# Mutating a minibinder against an ArnR1-like winged helix-turn-helix protein

The target is an ArnR1-like winged helix-turn-helix domain-containing protein from a Candidatus Bathyarchaeota archaeon, possibly just one domain of it.

Target sequence: MFFPYIILSSTYISEDAGFILKPKGSFGRRNRIDILYQILLLCQEPQQKTWVMFKCNLSYELLQNYIGFLISNDFLRVLKTEDNKEYYQTTEKGKNLLREYKKIKSYFSES

The site spans helices, loops and a little strand, mixing aromatic and aliphatic side chains with polar groups. The binder has 94 residues in four helices.

Starting binder: SEEEREFLRFFSLAQEQYNAVRELAGGDDEAIEAIIEALARSKREDVRVLAAALFSMFREARSGEQSKKEPEAFIEENRALFRRYKAIRERLAQ

Here is the predicted structure of the unmutated complex.
Amino acid sequence: MFFPYIILSSTYISEDAGFILKPKGSFGRRNRIDILYQILLLCQEPQQKTWVMFKCNLSYELLQNYIGFLISNDFLRVLKTEDNKEYYQTTEKGKNLLREYKKIKSYFSES
Amino acid sequence: SEEEREFLRFFSLAQEQYNAVRELAGGDDEAIEAIIEALARSKREDVRVLAAALFSMFREARSGEQSKKEPEAFIEENRALFRRYKAIRERLAQ
Repeated sequence: MFFPYIILSSTYISEDAGFILKPKGSFGRRNRIDILYQILLLCQEPQQKTWVMFKCNLSYELLQNYIGFLISNDFLRVLKTEDNKEYYQTTEKGKNLLREYKKIKSYFSES
Repeated sequence: SEEEREFLRFFSLAQEQYNAVRELAGGDDEAIEAIIEALARSKREDVRVLAAALFSMFREARSGEQSKKEPEAFIEENRALFRRYKAIRERLAQ
């Protein structure tokens, strides 16, 4: 009884969200380059926006900003199916960026 | 579309709540499940629908690499939950 009440009653109710719990924020401390990498890596296979949000742990607003940047720079393209579903796929230019990113990261990896 | 944007906002909020549950539980699956079960017993109908969305995310996160489950089933499950959530919220606003 008291354990669920304590969890629900004090720290985790958000008026803006309309939900009971709100993260403390430590979970989302990735830099922008790492997030771009994650999206491009995931979208090497065509992906729906919702799945990208889930797998890359992005809010709707952050996702829109990252997708917008990637599309306008031709790193990501939109594919539409006959059902009007939209998928996002990493372009060849995006794959090149991934390869350069991997090189840079490997220089900082533990040997 | 406006409905698609509303769905994505719902999903984003559900994801934030799921992340908060995971953080609170320290990643312990039994604790995660117990917290979501408590939310599922809420007096608020909208909270109970949220709990269903959290269970959906919990199950998907646990499926791991063993199952290359079609993302469409997961997405459509959450879209159905969004429609239930929206209907509840619209009723409460009247």

At the start, binder helix 1 runs along the target's Thr50, Met53, Phe54 and Tyr60 and reaches a loop containing Phe19, Ile20 and Leu21. Helices 3 and 4 meet the target's Trp51 and Phe54. All structures and binding effects here, however plausible, are computed rather than measured. Each variant is built on and compared with the best design so far, the incumbent.

## 1. Arginine 5 to lysine, isoleucine 75 to lysine

Swapped into the starting design, these mutations severely impair predicted binding. Binder Arg5 only grazes the target's Tyr60, while Ile75 rests against the target's Gln48 and Thr50. The variant has no reliable bound arrangement to inspect. Placing a charge in the packed position 75 is a plausible cause, but neither mutation is tested alone. The starting design stays.

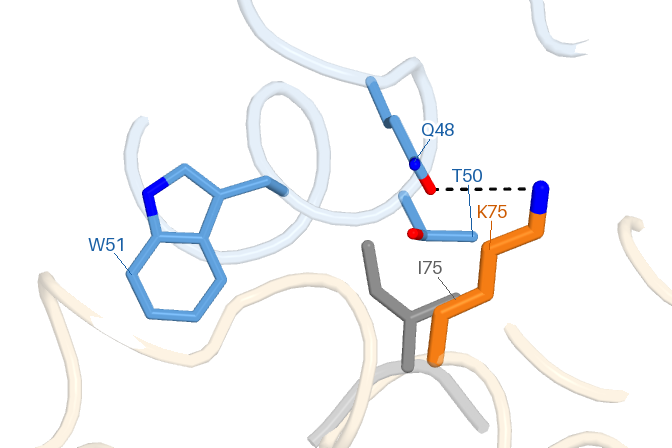
Isoleucine 75 to lysine, with the old side chain in gray, the new one in orange, and the target's Gln48, Thr50 and Trp51 in blue. Here and below, any dashes link polar atoms that lie close in one sampled model; a bond that most other predictions lack is treated as absent in the text.

## 2. Serine 63 to lysine

This mutant looks like an improvement in the prediction and becomes the incumbent. Neither side chain at this helix 3 position holds a steady contact with the target. The binder shifts, bringing its Ser67 against the target's Trp51 and drawing its Ala20 away from the target's Pro23. These contacts do not clearly explain the gain, which may be indirect.

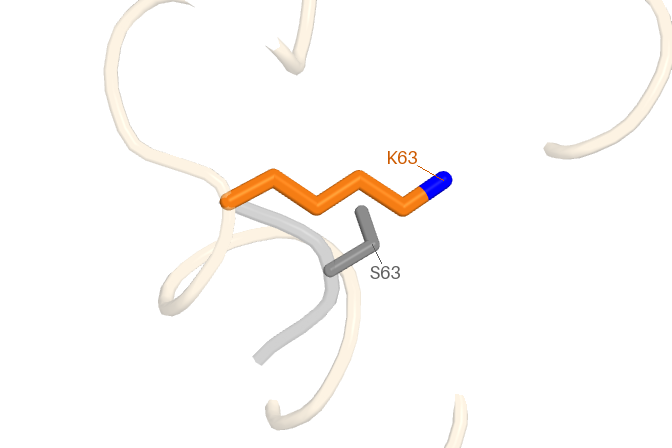
Serine 63 to lysine, with no target residue near enough to draw.

## 3. Glutamine 15 to leucine, lysine 69 to alanine

From what the model says, this pair likely enhances binding, and both mutations carry forward. In binder helix 1, Gln15 hydrogen bonds to the backbone of the target's Met53 and Leu58. Leu15 instead lies against the target's Phe54 and Asn57, in a shifted pose. Binder loop position 69 has no stable contact before or after. Nonpolar packing beside an aromatic ring may outweigh the lost hydrogen bonds, although the credit cannot be divided between the mutations.

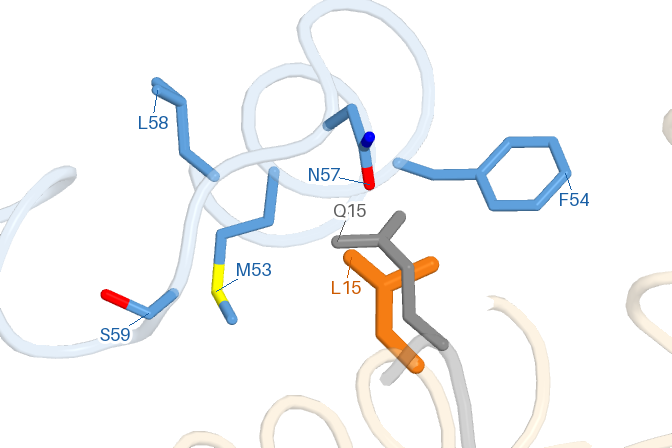
Glutamine 15 to leucine, beside the target's Met53, Phe54, Asn57, Leu58 and Ser59.

## 4. Alanine 31 to lysine, alanine 52 to glycine

These mutations probably leave predicted binding about as tight as before. The pose moves, but neither position 31 in binder helix 2 nor position 52 in helix 3 steadily engages the target in either design. Glycine often destabilizes helices, yet no net penalty appears. The incumbent stays.

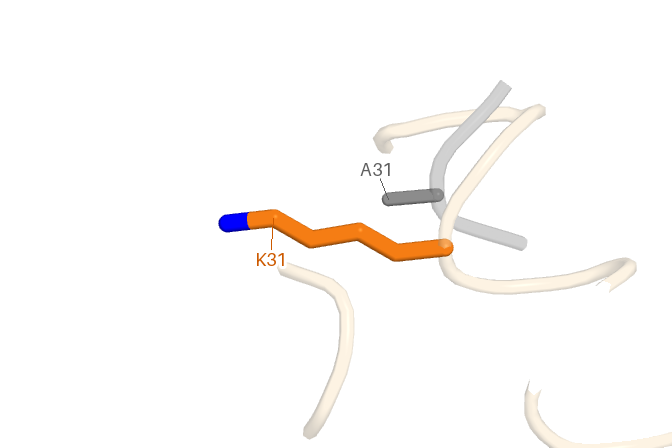
Alanine 31 to lysine, too far from the target for any of its residues to appear.

## 5. Alanine 31 to lysine

Introduced alone into the incumbent, this mutation does not appreciably alter predicted binding and is not kept. Binder Lys31, like the alanine, finds no lasting partner, though the pose again moves. Together with variant 4, this suggests that the glycine at position 52 is also roughly neutral.

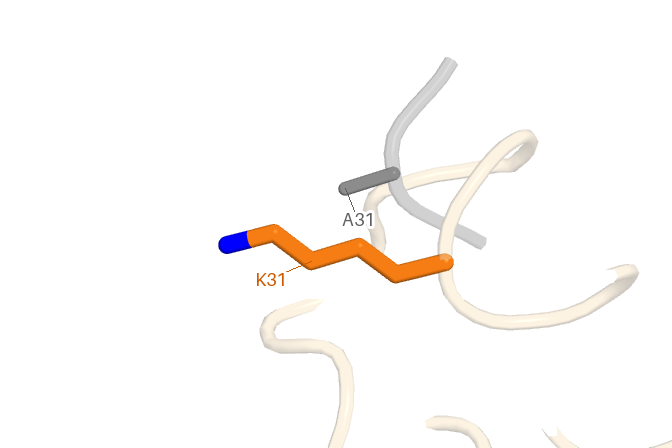
Alanine 31 to lysine, with no target residue within drawing distance.

## 6. Leucine 8 to phenylalanine, leucine 13 to serine

As modelled, this double mutant looks like a wash, and the incumbent holds. Binder Phe8 keeps the leucine's contacts with the target's Lys49 and Tyr60 and adds Met53. Position 13, also in helix 1, has no steady contact in either design. As the pose adjusts, binder Ala69 meets the target's Trp51, while binder Glu23 loses its hydrogen bond to the target's Ser26. There seems to be room for a ring at position 8, without evident reward.

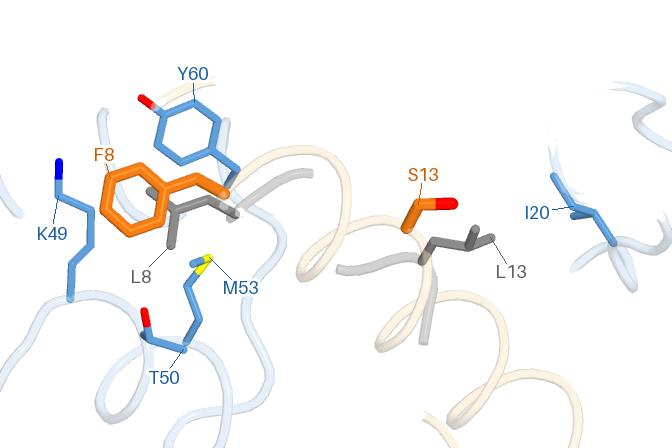
Leucine 8 to phenylalanine and leucine 13 to serine, with the target's Ile20, Lys49, Thr50, Met53 and Tyr60.

## 7. Glutamine 17 to leucine, leucine 50 to methionine

According to the model, these mutations likely have little effect on binding. Binder position 17 trades the target's Ile20 for Ile13, and position 50 in helix 3 gives up a faint contact with the target's Phe19. The shifted binder again gains packing between its Ala69 and the target's Trp51 and loses the bond from its Glu23 to the target's Ser26. The exchanges may simply balance, and neither mutation is kept.

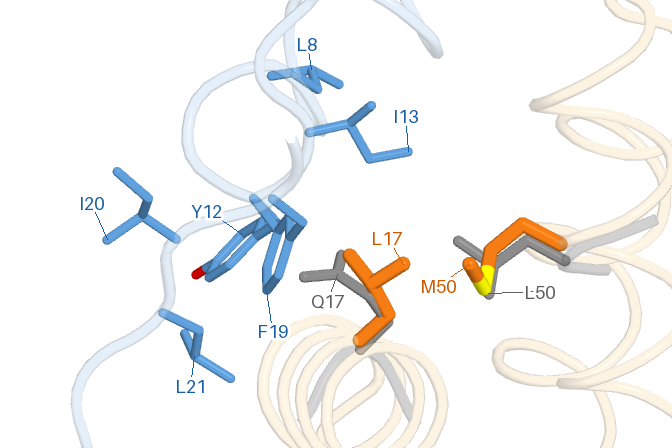
Glutamine 17 to leucine and leucine 50 to methionine, with the target's Leu8, Tyr12, Ile13, Phe19, Ile20 and Leu21.

## 8. Methionine 57 to alanine, proline 71 to tryptophan

This pair is expected to leave the binder holding the target far less tightly, and it is dropped. In the incumbent, Met57 in helix 3 covers the target's Phe54, and Pro71 in helix 4 sits against the target's Trp51. The variant cannot be placed with confidence. Alanine may leave a gap at one ring, or tryptophan may crowd the other, or both.

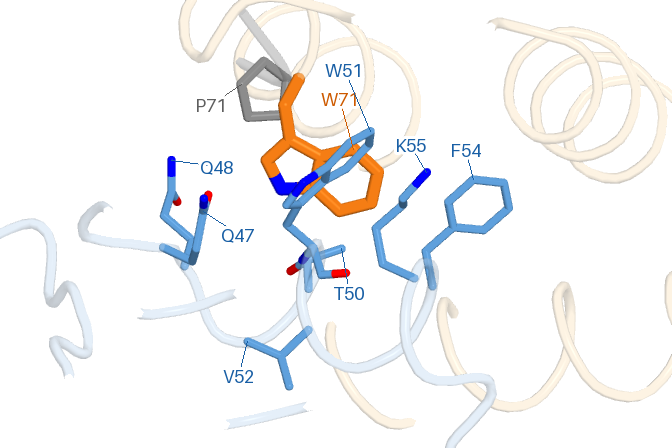
Proline 71 to tryptophan, overlaid on the earlier design's pose, with the target's Gln47, Gln48, Thr50, Trp51, Val52, Phe54 and Lys55.

## 9. Arginine 5 to glutamate, alanine 38 to glutamate

Swapped into the incumbent, these mutations boost predicted binding, and both carry forward. Where binder Arg5 merely brushes the target's Tyr60, Glu5 packs against it and forms a hydrogen bond, a natural pairing for a carboxylate and a tyrosine. In helix 2, Glu38 just reaches the target's Leu8, whereas alanine has no steady partner. Binder Gln17 also gains a hydrogen bond to the backbone of the target's Leu21, and binder Ala69 settles against the target's Trp51. Glu5 offers the most direct explanation, but its contribution is not isolated.

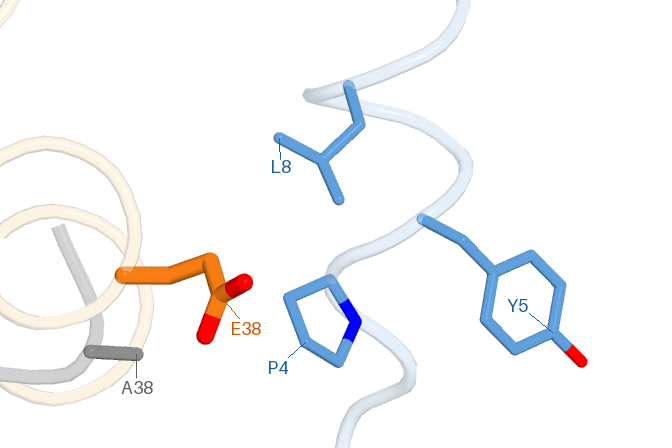
Alanine 38 to glutamate, near the target's Pro4, Tyr5 and Leu8.

## 10. Arginine 9 to lysine, glutamate 38 to aspartate

Honestly, the prediction for this mutant looks like a draw, so the incumbent stays. Binder Lys9 leans on the target's Tyr60 as arginine does, while the shorter Asp38 loses the marginal contact with the target's Leu8. In the shifted pose, the binder's own Leu8 picks up the target's Met53, and its Ala69 leaves the target's Trp51. The light touch made by Glu38 appears dispensable.

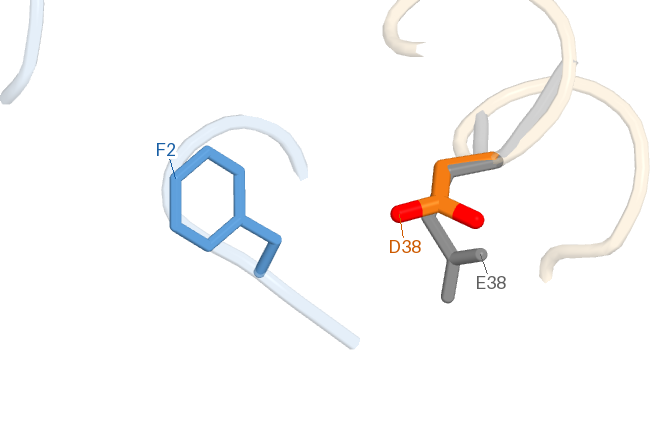
Glutamate 38 to aspartate, with the old binder overlaid on the new pose and the target's Phe2 drawn.

## 11. Glutamine 17 to methionine

From what the model says, this mutation likely makes no real difference to binding, and it is not kept. Binder Gln17 lies along the target's Phe19, Ile20 and Leu21, hydrogen bonding to the backbone of the last two. Met17 retains none of this. The pose shifts, and binder Ala20 and Leu50 lose the target's Pro23 and Phe19, respectively, while binder Leu8 and Leu15 both gain the target's Met53. Either that packing compensates, or the target's loop contributes less than its contacts suggest.

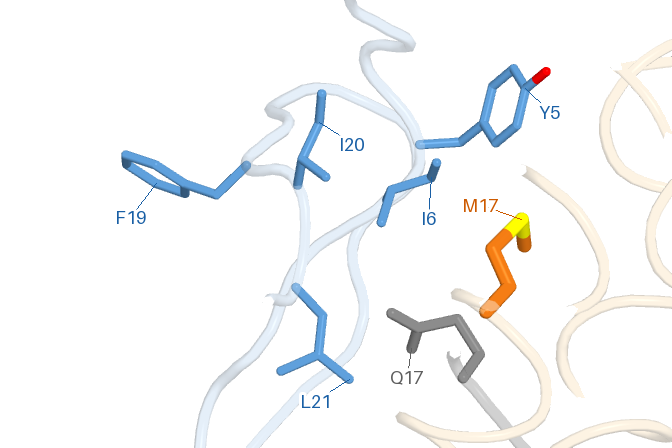
Glutamine 17 to methionine, with the target's Tyr5, Ile6, Phe19, Ile20 and Leu21.

## 12. Leucine 13 to arginine, isoleucine 35 to valine

These mutations probably leave computed binding about where it is, and neither is adopted. Binder Arg13 preserves the contact Leu13 now makes with the target's Phe19, plausibly because arginine can also lie against a ring. Position 35 in helix 2 has no steady contact either way. Binder Glu5 adds a hydrogen bond to the target's Gln64, and binder Leu8 and Ser12 reach the target's Met53, without net benefit.

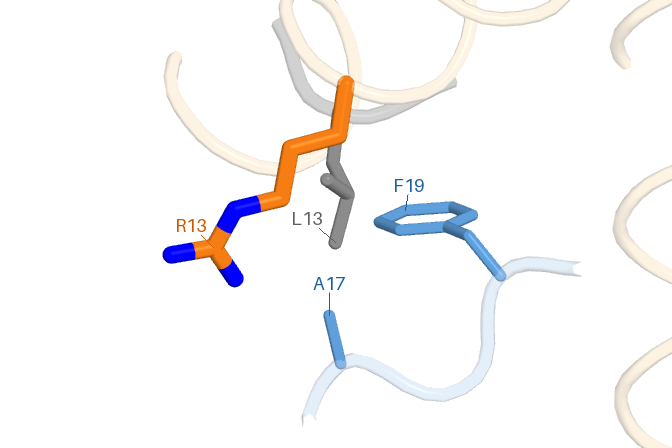
Leucine 13 to arginine, beside the target's Ala17 and Phe19.

## 13. Leucine 13 to glutamine, glutamate 72 to proline

Placed in the incumbent, this pair does not noticeably alter predicted binding and is set aside. Binder Gln13 still meets the target's Phe19. In helix 4, Pro72 forfeits the glutamate's hydrogen bonds to the target's Gln48 and Tyr87 and its salt bridge with Lys85. Meanwhile, binder Leu8 and Ser12 gain the target's Met53, and binder Leu15 gains the target's Phe27. The polar links may be worth little in competition with water, or the added packing may offset their loss.

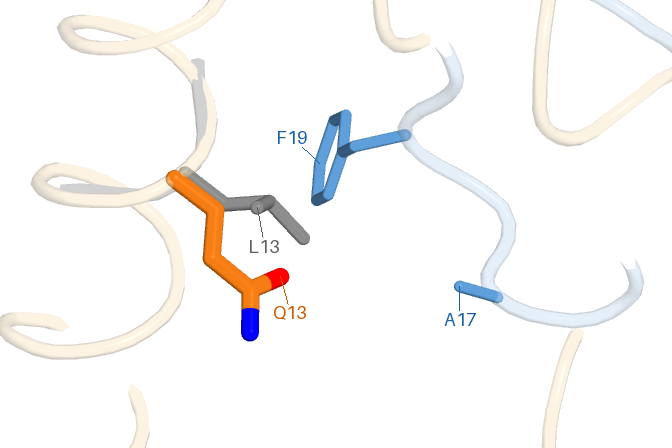
Leucine 13 to glutamine, beside the target's Ala17 and Phe19.

## 14. Leucine 15 to alanine, glutamate 23 to serine

In the prediction, this mutant looks like a large step backward, and the incumbent stands. Both shortened helix 1 side chains disengage, position 15 from the target's Phe54 and Asn57, and position 23 from the target's Pro23. Binder Leu8 trades the target's Thr50 for Met53, binder Gln17 loses its bond to the target's Leu21 backbone, and binder Ala69 leaves the target's Trp51. Lost leucine packing is a reasonable suspect, though this pair alone cannot establish it.

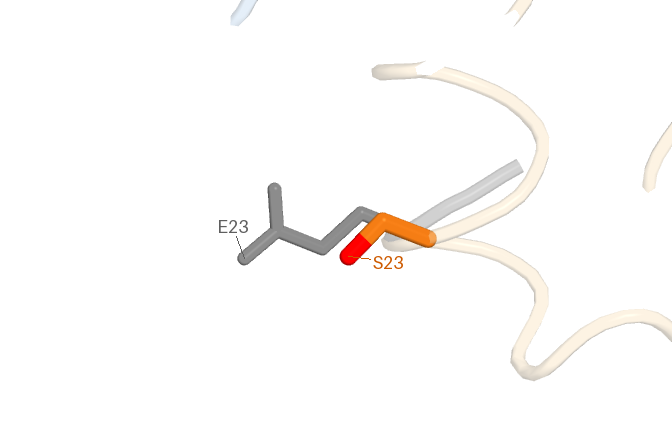
Glutamate 23 to serine, with the old binder overlaid on the new pose and no target residue close enough to show.

## 15. Glutamate 23 to proline, proline 71 to leucine

By the model's account, these mutations likely diminish binding sharply, so neither is kept. Binder position 23 loses its contact with the target's Pro23, while binder Leu71 keeps the target's Trp51 and adds Lys55. The pose shifts, and binder Leu8, Leu15 and Gln17 lose packing against the target's Thr50, Asn57 and Leu21, respectively. New contacts with the target's Gln64 and Met53 do not rescue it. Proline lacks a backbone amide hydrogen and may distort helix 1, but the mutation at position 71 could also be responsible.

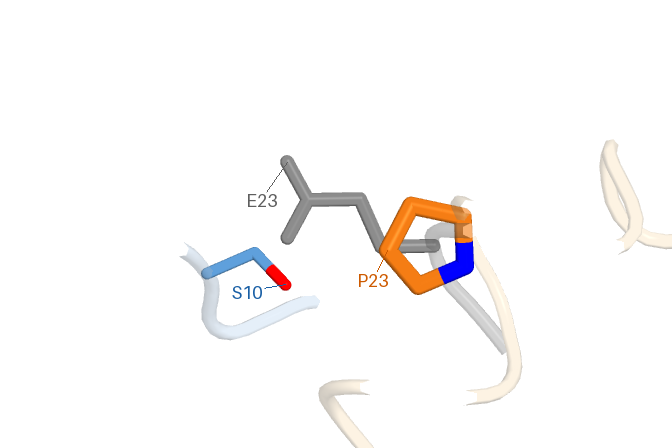
Glutamate 23 to proline, with the old binder overlaid on the new pose and the target's Ser10 drawn.

## 16. Phenylalanine 11 to arginine, alanine 61 to glutamate

This pair probably leaves the binder attached far less tightly, as modelled, and is dropped. In the incumbent, Phe11 nestles against the target's Thr50, Met53 and Phe54, and Ala61 in binder helix 3 skims that same Phe54. No dependable pose emerges for the variant. Both mutations bring charge to a largely nonpolar patch, so either could be costly.

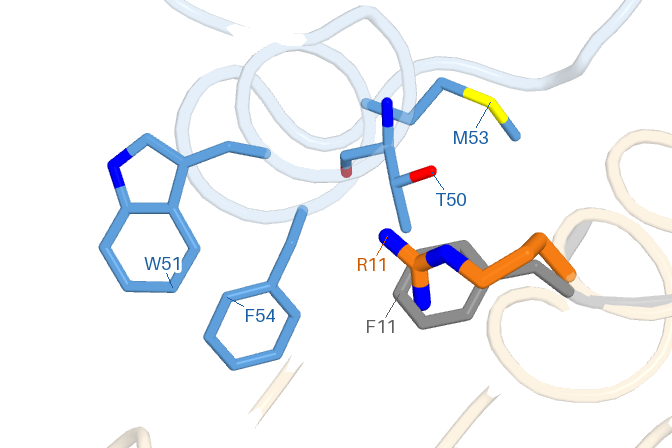
Phenylalanine 11 to arginine, overlaid on the earlier design's pose, with the target's Thr50, Trp51, Met53 and Phe54.

## 17. Leucine 15 to serine

Swapped into the incumbent, this mutation greatly impairs predicted binding, so leucine stays. Binder Leu15 presses against the target's Phe54 and Asn57, whereas serine scarcely reaches Asn57. Binder Ala69 also loses the target's Trp51, although binder Leu8 gains the target's Met53. This variant isolates position 15 and suggests that it needs nonpolar bulk, a reading consistent with the glutamine replaced in variant 3 and the alanine in variant 14.

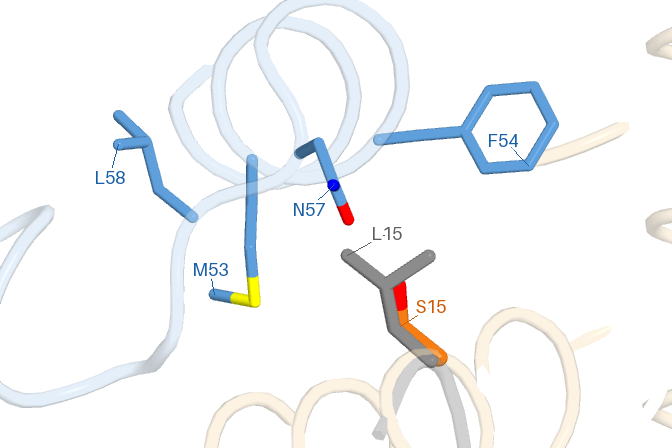
Leucine 15 to serine, with the target's Met53, Phe54, Asn57 and Leu58.

## 18. Arginine 9 to leucine

Honestly, this mutant looks like a wash in the prediction, and it is not kept. Binder Leu9 rests on the target's Tyr60, as Arg9 does. Since lysine is also tolerated in variant 10, the contact seems to rely on the hydrocarbon portion these side chains share, with no need for charge.

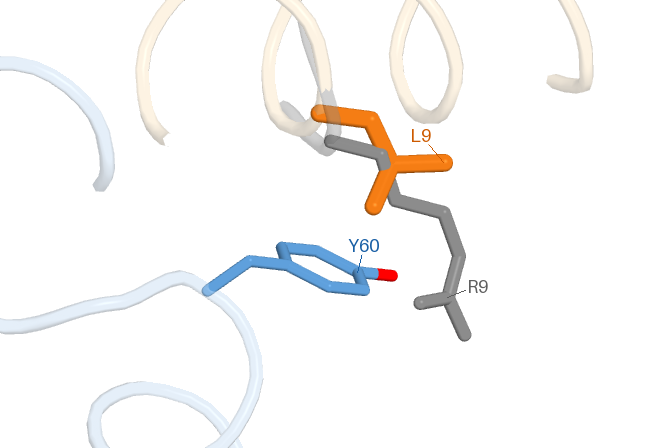
Arginine 9 to leucine, beside the target's Tyr60.

## The final design and what the target wants

The best design is variant 9, which carries arginine 5 to glutamate, glutamine 15 to leucine, alanine 38 to glutamate, serine 63 to lysine and lysine 69 to alanine. It is predicted to be far better than the start, and its interface is modelled with confidence.

Final binder: SEEEEEFLRFFSLALEQYNAVRELAGGDDEAIEAIIEELARSKREDVRVLAAALFSMFREARKGEQSKAEPEAFIEENRALFRRYKAIRERLAQ

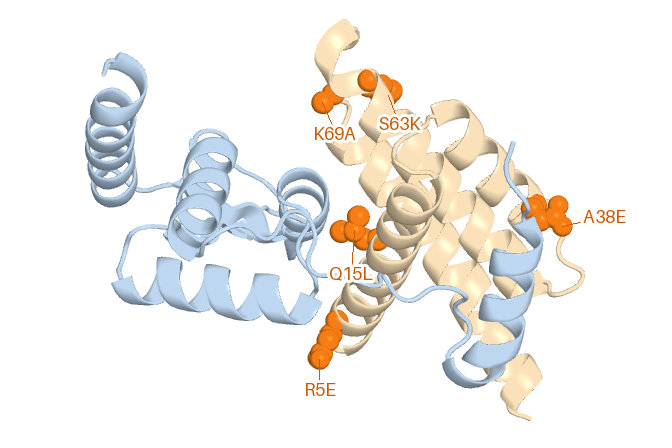
The final complex, with the target in pale blue, the binder in pale orange and side chains that differ from the start as orange spheres.

The predictions favor nonpolar cover over the target's Thr50, Trp51, Met53 and Phe54. Leucine at binder position 15 has the clearest support. Binder Phe11, Met57, Pro71 and Ile75 also appear worth preserving, although each is replaced only alongside another mutation. At the target's Tyr60, the favored design offers a hydrogen-bonding glutamate at position 5, a large hydrophobic residue at 8 and a side chain with some hydrocarbon length at 9. Binder Lys63 is favored too, for reasons its contacts leave open.

The predictions are more permissive at binder positions 13, 17, 31 and 72, even where hydrogen bonds or a salt bridge disappear. They argue against small side chains at position 15 and, less certainly, against proline within helix 1 or new charges, gaps and oversized residues over the target's nonpolar patch.